The target is a ribosomal protein eL8/eL30/eS12/Gadd45 domain-containing protein from Lactobacillales.

Target sequence: MNKKLQILGLAQVAGQLVSGYDTVLQTLQQGKACLVVAASDLSPRSLKNITNKCSYYQVPLHREFDSLEISQALGKKRSICALTDQGFANSLK

Starting nanobody binder, numbered sequentially along its chain: QLQLVESGGGLVQAGGSMRLSCAASRNIINYIMGWHRQAPGKQRELVAKIFDRFTYYADSVKGRFTISRDNTKNTVYLQMNSLKVEDTAVYYCAARLLGSRFSYWGQGTQVTVSS

This is the structural model for those sequences.
């Protein structure tokens, strides 16, 4: 299986990933987000919103995976998540 | 190496229903399976996709179309209800291994919705 998708699952188990738009936004606002992962198949409005927030808080945005890939990696229906550990974030580059 | 064969297309009245099938030549459990469509002169567009228990639908078909799969038959279905003339297109089955960029495509099946 794709190693980057496996890293998302590992980060979640380690307590170093948050998911869902509202939680990711809160994490960005708190300065705790190291990388945001957003589904490549987001609606134009959702994409605009998360892109603008990542730009404002100066956090990298990763859009390599679609919503089904993210959801499978996290084991629940999600299209947006954030890594809160720089080590996990670096492993996704 | 993966072959996909669509069936079930044809002519249908607006407001009617139709079920498309996509038979795969091997096990599809690790594949994202999907339906795309292409109307004449238009770009091919995603209609629906499924992996495991997760599904995705284009806004234009939500509430009207349902994607499903039968793992024992290596077959994916598209149930199309409340069909509209704008649903007229060639419908293609697609398969992509999870995490891969490469997609396998079927030959397509014509769906024509008459008013």
């Amino acid at each position: 299986m794709n190693k980057k998708l496996q890293i998302l699952g590992l980060a979640q188990v380690a307590g170093q990933l948050v998911s869902g738009y509202d939680t990711v936004l809160q994490t960005l606002q708190q300065g705790k987000a190291c990388l945001v992962v957003a589904a490549s198949d987001l609606s134009p409005r959702s994409l605009k919103n998360i892109t603008n927030k990542c730009s404002y808080y100066q956090v990298p945005l990763h859009r390599e995976f679609d919503s089904l890939e993210i959801s499978q990696a996290l084991g629940k229906k999600r299209s947006i998540c954030a890594l809160t550990d720089q080590g996990f974030a670096n492993s996704l580059k | 190496q993966l072959q996909l064969v669509e069936s079930g297309g044809g002519l249908v009245q607006a407001g009617g229903s139709m079920r498309l099938s996509c038979a795969a030549s091997r096990n599809i459990i690790n594949y994202i399976m999907g339906w795309h469509r292409q109307a004449p002169g238009k770009q091919r567009e995603l209609v629906a996709k499924i992996f495991d228990r997760f599904t995705y639908y284009a806004d234009s078909v939500k509430g009207r179309f349902t994607i499903s799969r039968d793992n024992t038959k290596n077959t994916v279905y598209l149930q199309m209800n409340s069909l509209k003339v704008e649903d007229t297109a060639v419908y293609y089955c697609a398969a992509r291994l999870l995490g891969s960029r490469f997609s396998y495509w079927g030959q397509g099946t014509q769906v024509t919705v008459s008013s």

Every structure and binding outcome here is computed, and none is measured.

Problem 1. Could L98N, in the binder's CDR3 loop, give it a tighter hold on the target?

Solution. No, a far looser hold is predicted. Binder L98 rests against target M1, E69 and Q72, whereas the asparagine variant cannot be placed reliably. A polar amide probably replaces this nonpolar contact poorly. The starting design remains the template, the best design so far, on which each round builds.

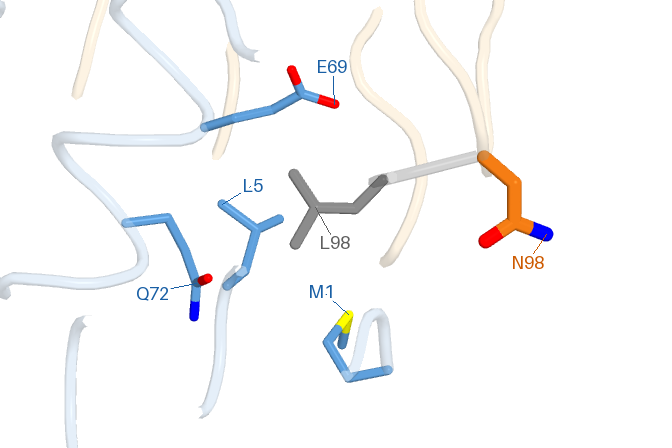
L98N is laid onto the template's pose near target M1, E69 and Q72, with the old side chain gray, the new one orange and target residues blue. In every panel, a dashed line is a polar contact in that particular model; the discussion ignores those that don't recur across predictions.

Problem 2. Does F54S, in CDR2, make this binder stickier?

Solution. No, it is predicted to be far less sticky. The binder's F54 ring lies against target S71, Q72, K76 and K77, and with serine no dependable binding position emerges. Serine is probably too small to cover this patch of helix and loop.

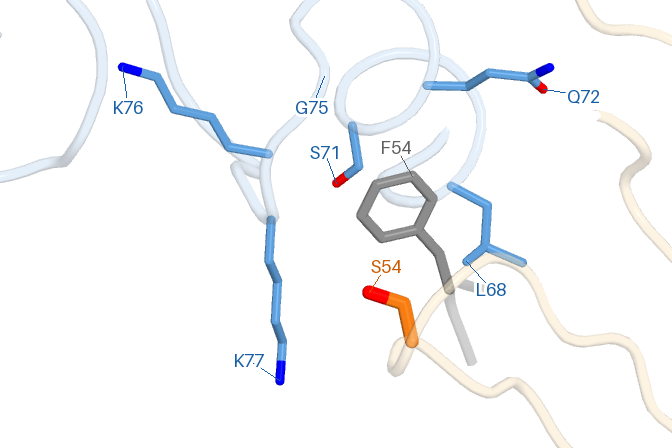
F54S is shown with target S71, Q72, K76 and K77.

Problem 3. Would ordering I32T, a CDR1 substitution, give me a better binder than I have now?

Solution. No, expect a worse binder. Binder I32 contacts target E69, but the threonine variant's placement is uncertain. Threonine keeps the branched shape while adding a hydroxyl, which suggests that polarity is unwelcome here.

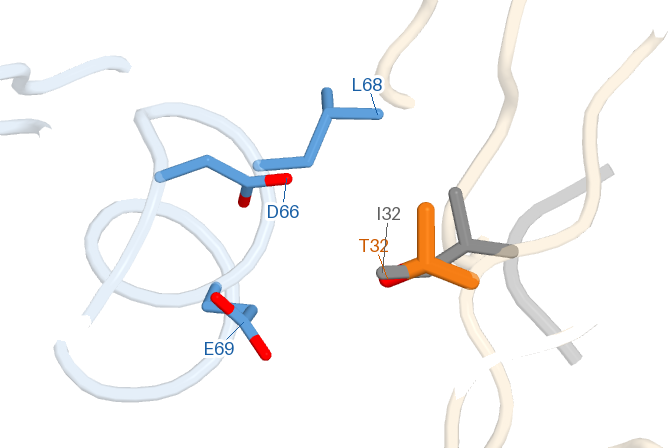
I32T appears beside target D66, L68 and E69.

Problem 4. If we swap in L98S, does the binder hold onto the target any differently?

Solution. Yes, it loses much of its predicted hold. Leucine's fit against target M1, E69 and Q72 gives way to an unresolved complex. Together with L98N, this points to a need for a nonpolar side chain.

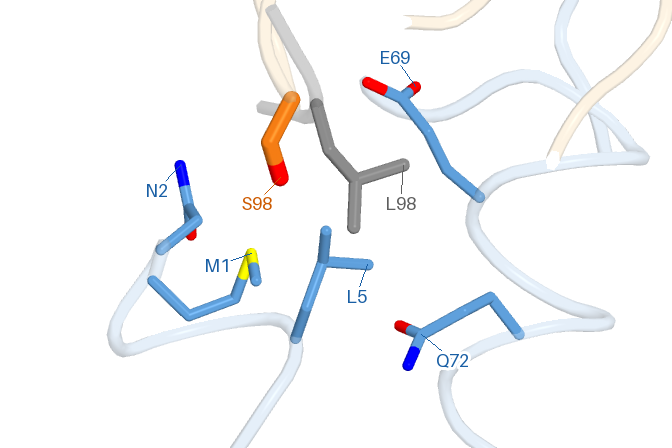
L98S is overlaid on the template's pose near target M1, E69 and Q72.

Problem 5. What is the net effect on binding when the template receives F51N and G99S?

Solution. A large net loss is predicted. Binder F51 leans on target Q72, and the backbone of binder G99 hydrogen bonds to target N2 and E69. The variant has no trustworthy placement. Lost nonpolar surface or a crowded CDR3 backbone could each be responsible.

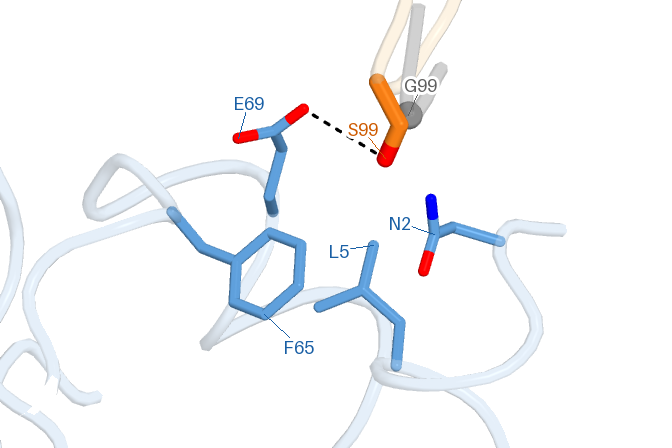
G99S is shown with target N2, L5, F65 and E69.

Problem 6. Do M33A and F54L bring about stronger binding than the template's?

Solution. No, predicted binding weakens sharply, and the new contacts are uncertain. Binder M33 has no lasting target contact, while F54 spans target S71, Q72, K76 and K77. Leucine may be a poor substitute for a flat ring, or alanine may remove support inside the binder.

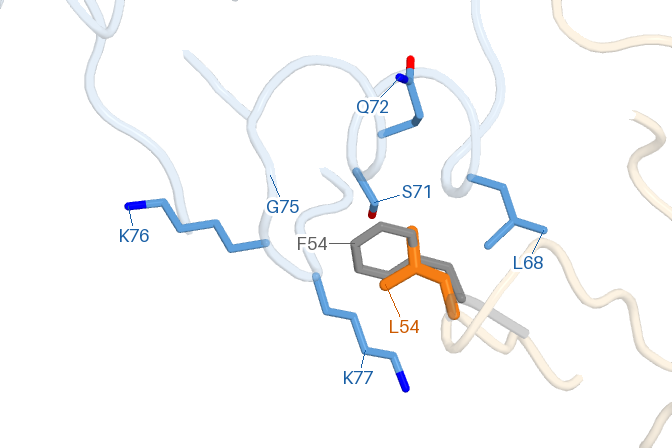
F54L appears with target S71, Q72, K76 and K77.

Problem 7. Could T55F give the binder a tighter hold?

Solution. No, the computed hold is looser. Binder T55, in CDR2, only grazes target L68, and the variant cannot be positioned with confidence. So faint a starting contact does not explain the loss.

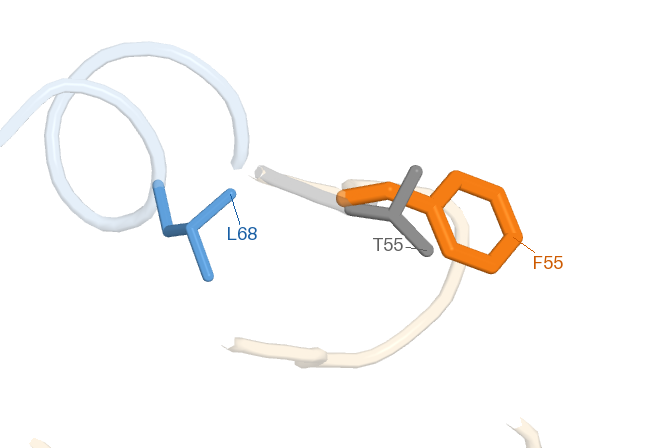
T55F is laid onto the template's pose beside target L68.

Problem 8. Do I50M and Y56N make this binder stickier?

Solution. No, it is modelled as less sticky. In CDR2, I50 brushes target L68, and Y56 hydrogen bonds to the backbone of target D41. The shorter asparagine might not reach as far, but the variant's geometry is unclear and neither substitution is tested alone.

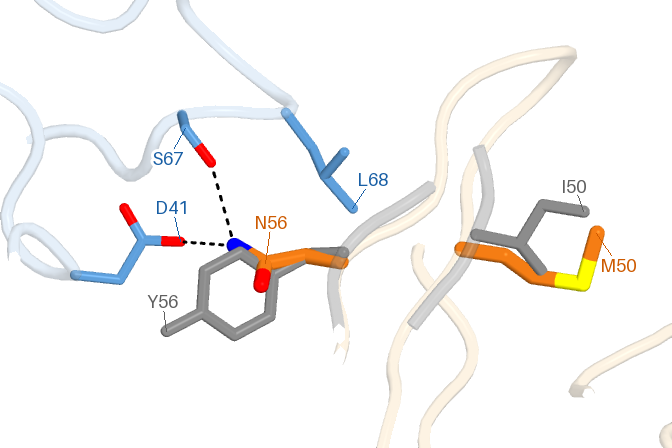
Y56N and I50M are shown with target D41, S67 and L68.

Problem 9. Would ordering G99Q give me a better binder?

Solution. No, expect a far worse one. Binder G99 offers backbone hydrogen bonds to target N2 and E69, and no convincing complex emerges with glutamine. Having no side chain, glycine probably permits a close approach or a bend that glutamine hinders.

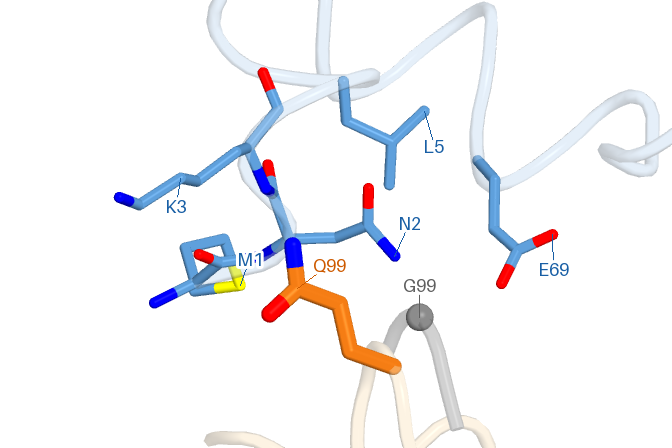
G99Q is overlaid on the template's pose near target N2, L5 and E69.

Problem 10. If we swap in L98V and S100R, does the binder hold on any differently?

Solution. Yes, it is predicted to hold on better. Where binder L98 meets target M1, E69 and Q72, valine only skims L5 and E69. Binder S100 grazes E69, while arginine finds no steady partner. Elsewhere, binder F54 gains contact with target G75, and binder G99 loses its bond to target N2. Valine keeps position 98 nonpolar, but the contacts do not clearly explain the gain. Both substitutions enter the template.

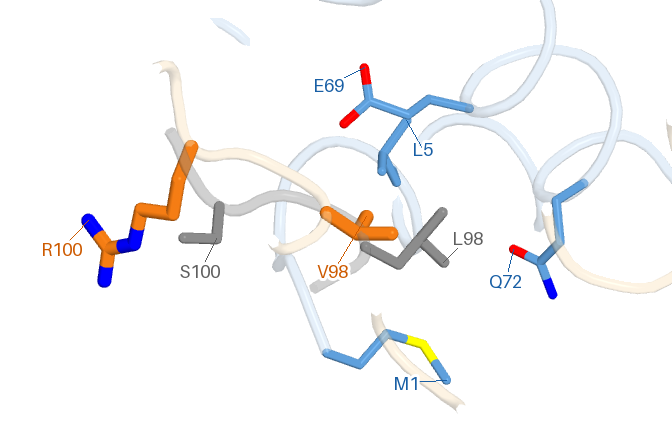
L98V and S100R appear with target M1, L5, E69 and Q72.

Problem 11. What is the net effect of adding K49H and G99I to the template?

Solution. The prediction is a large net loss, with no reliable placement. Binder K49, in CDR2, forms salt bridges with target D41 and D66 and lies against L68. Histidine, shorter and mostly neutral, probably cannot keep those bridges. Isoleucine may also disturb the backbone bond from binder G99 to target E69.

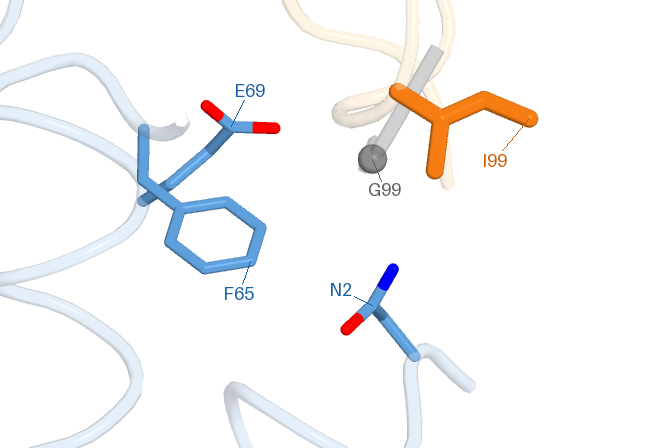
G99I is laid onto the template's pose near target N2, F65 and E69.

Problem 12. Do R53T and R96H bring about stronger binding?

Solution. No, computed binding weakens greatly. Binder R53 hydrogen bonds to the backbone of target G75, and binder R96 makes salt bridges with target D66 and E69. The variant's contacts are unresolved. Both substitutions sacrifice reach and positive charge, so either could account for the drop.

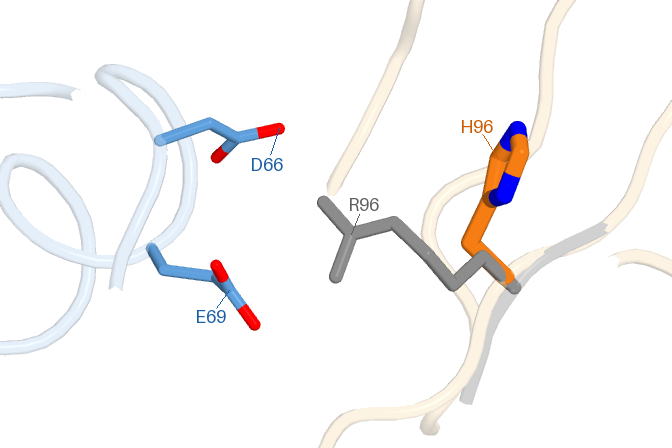
R96H is overlaid on the template's pose beside target D66 and E69.

Problem 13. Could F51S with F54S give the binder a tighter hold?

Solution. No, a far looser hold is predicted. Binder F51 now contacts target L68 and Q72, while F54 covers target S71, Q72, G75, K76 and K77. The serines strip away much nonpolar surface, which may be why the variant finds no settled position.

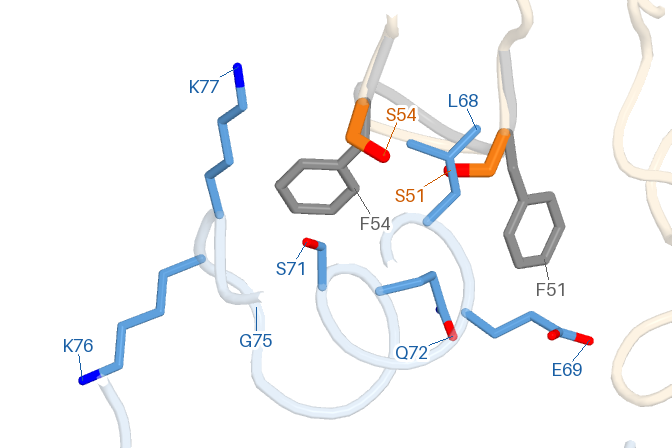
F54S and F51S are laid onto the template's pose near target L68, Q72 and K76.

Problem 14. Does F51L make this binder stickier?

Solution. Yes, it is predicted to be far stickier. Leucine sits against target L68 and Q72, just as phenylalanine does, so the partners alone do not explain the gain. A smaller, branched side chain that remains nonpolar may fit the helix more comfortably. F51L joins the template.

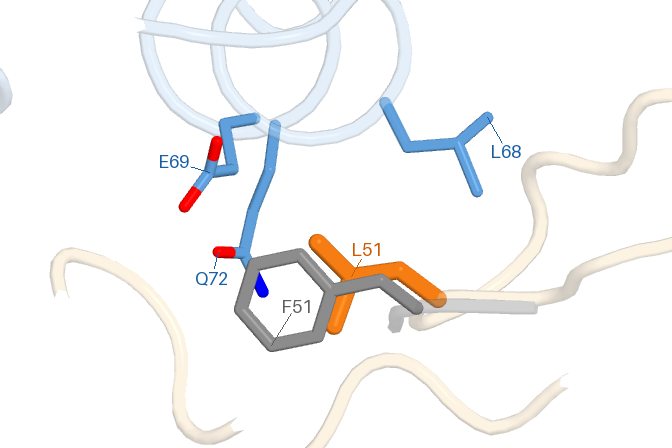
F51L is shown with target L68, E69 and Q72.

Problem 15. Would ordering I32H with G99N give me a better binder?

Solution. No, expect a far worse one. Binder position 32 trades contact with target E69 for a hydrogen bond to D66 and contact with L68. Binder L51 and V98 gain contact with target E69, and Y56 with target L68. However, the backbone of binder G99 bonds to both target N2 and E69 in this template, whereas asparagine merely brushes N2. That loss may outweigh the added contacts, though histidine could also be at fault.

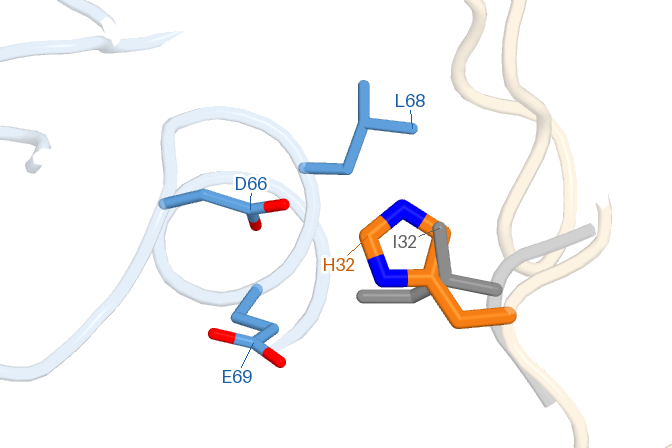
I32H appears beside target D66, L68 and E69.

Problem 16. If we swap in I32V and Y56A, does the binder hold on any differently?

Solution. Yes, its modelled hold improves. Binder I32 presses on target E69, while valine lightly meets D66, L68 and E69. Binder Y56 by now only skims target D41, S67 and L68, and alanine still grazes L68. Binder L51 gains contact with target E69. Trimming bulk may let the binder settle better, but neither substitution can take sole credit. Both are carried forward.

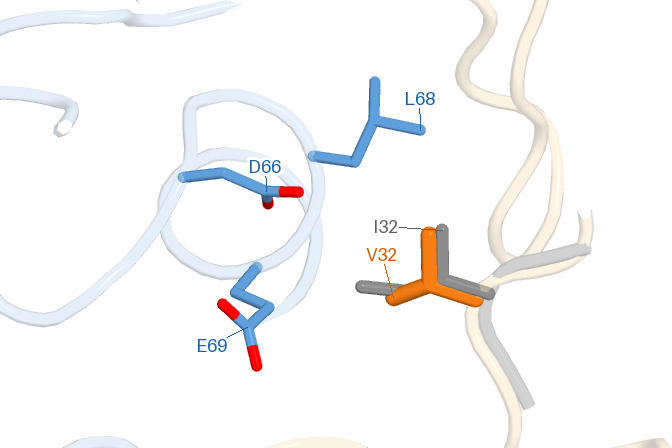
I32V is shown with target D66, L68 and E69.

Problem 17. What is the net effect on binding when the template receives R53G?

Solution. A large net loss is computed. Binder R53 reaches the backbone of target G75 with a hydrogen bond, and the glycine variant cannot be placed dependably. Losing that bond is a plausible cause, as is a floppier CDR2.

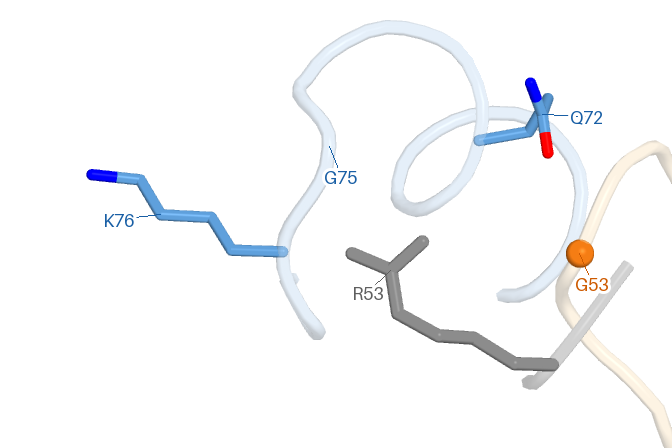
R53G appears with target Q72, G75 and K76.

Problem 18. Do L51Y and F54G bring about stronger binding than the template's?

Solution. No, predicted binding weakens sharply, leaving the complex ill defined. Binder L51 fits against target L68, E69 and Q72, where tyrosine may be too bulky. Glycine also removes the binder ring that covers target S71, Q72 and G75 to K77. This round cannot separate the effects.

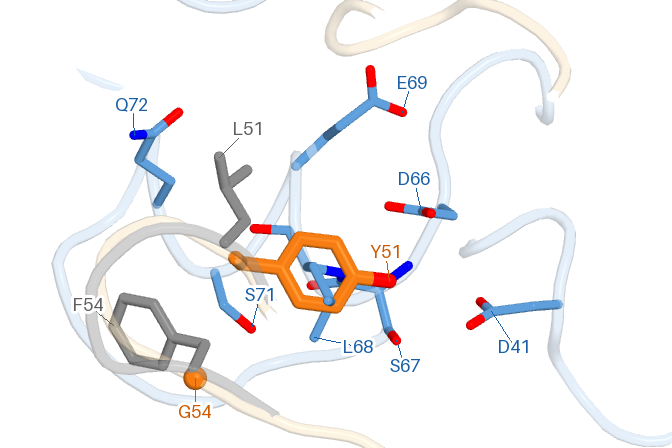
L51Y and F54G are overlaid on the template's pose near target L68, E69, S71 and Q72.

Problem 19. Could F54G with R96Y give the binder a tighter hold?

Solution. No, the expected hold is far looser, and no credible arrangement emerges. The binder gives up both its ring beside target Q72 and K76 and the charge that pairs with target D66 and E69. Neutral tyrosine cannot form salt bridges, so both substitutions may contribute.

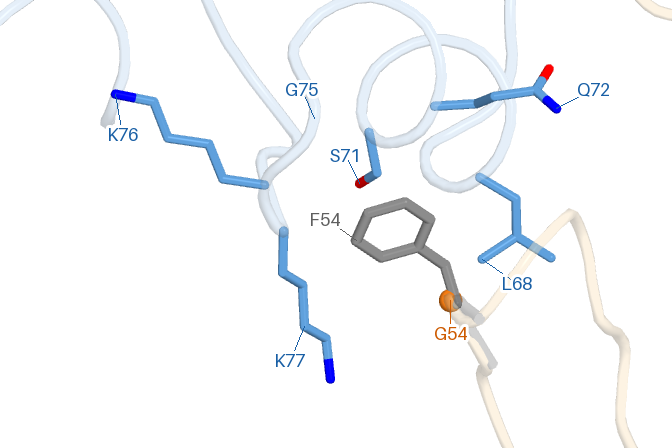
F54G is laid onto the template's pose near target S71, Q72, K76 and K77.

The best design is the template from round 16, which carries I32V, F51L, Y56A, L98V and S100R. It is predicted to bind far better than the start, with a confidently modelled interface.

Final sequence: QLQLVESGGGLVQAGGSMRLSCAASRNIINYVMGWHRQAPGKQRELVAKILDRFTAYADSVKGRFTISRDNTKNTVYLQMNSLKVEDTAVYYCAARLVGRRFSYWGQGTQVTVSS

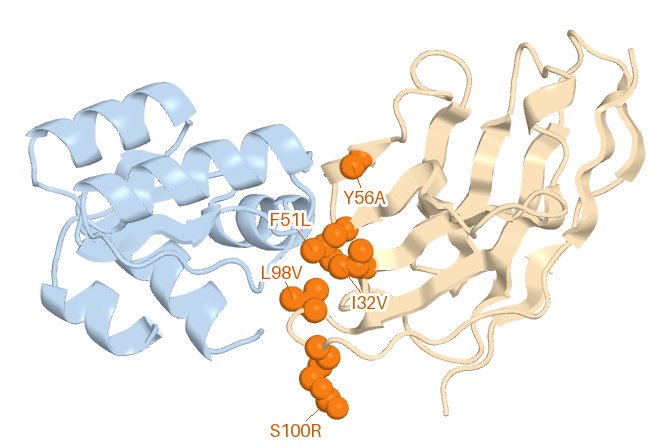
The whole final complex shows the target in pale blue, the binder in pale orange and the side chains that differ from the start as orange spheres.

The predictions favor long, positively charged binder side chains facing the target's acidic patch: K49 pairs with target D41 and D66, and R96 with target D66 and E69. Both are changed only alongside other substitutions, so their individual importance is inferred. Binder R53 bonds to the backbone of target G75, and glycine is favored at binder position 99, whose backbone bonds to target E69.

Along the target's helix and the adjoining loop, the predictions favor nonpolar side chains of suitable size. Binder position 54 does best with phenylalanine across target S71, Q72 and G75 to K77. Position 51 does best with leucine against target L68, E69 and Q72, while neighboring binder D52 also meets Q72. Valine suits binder positions 32 and 98, and alanine suffices at 56, although each arrives as part of a pair.

The predictions disfavor polar replacements at binder positions 32, 51 and 98, any tested side chain at 99, phenylalanine at 55, and variants that lose the ring at 54 or the positive residues at 49, 53 and 96.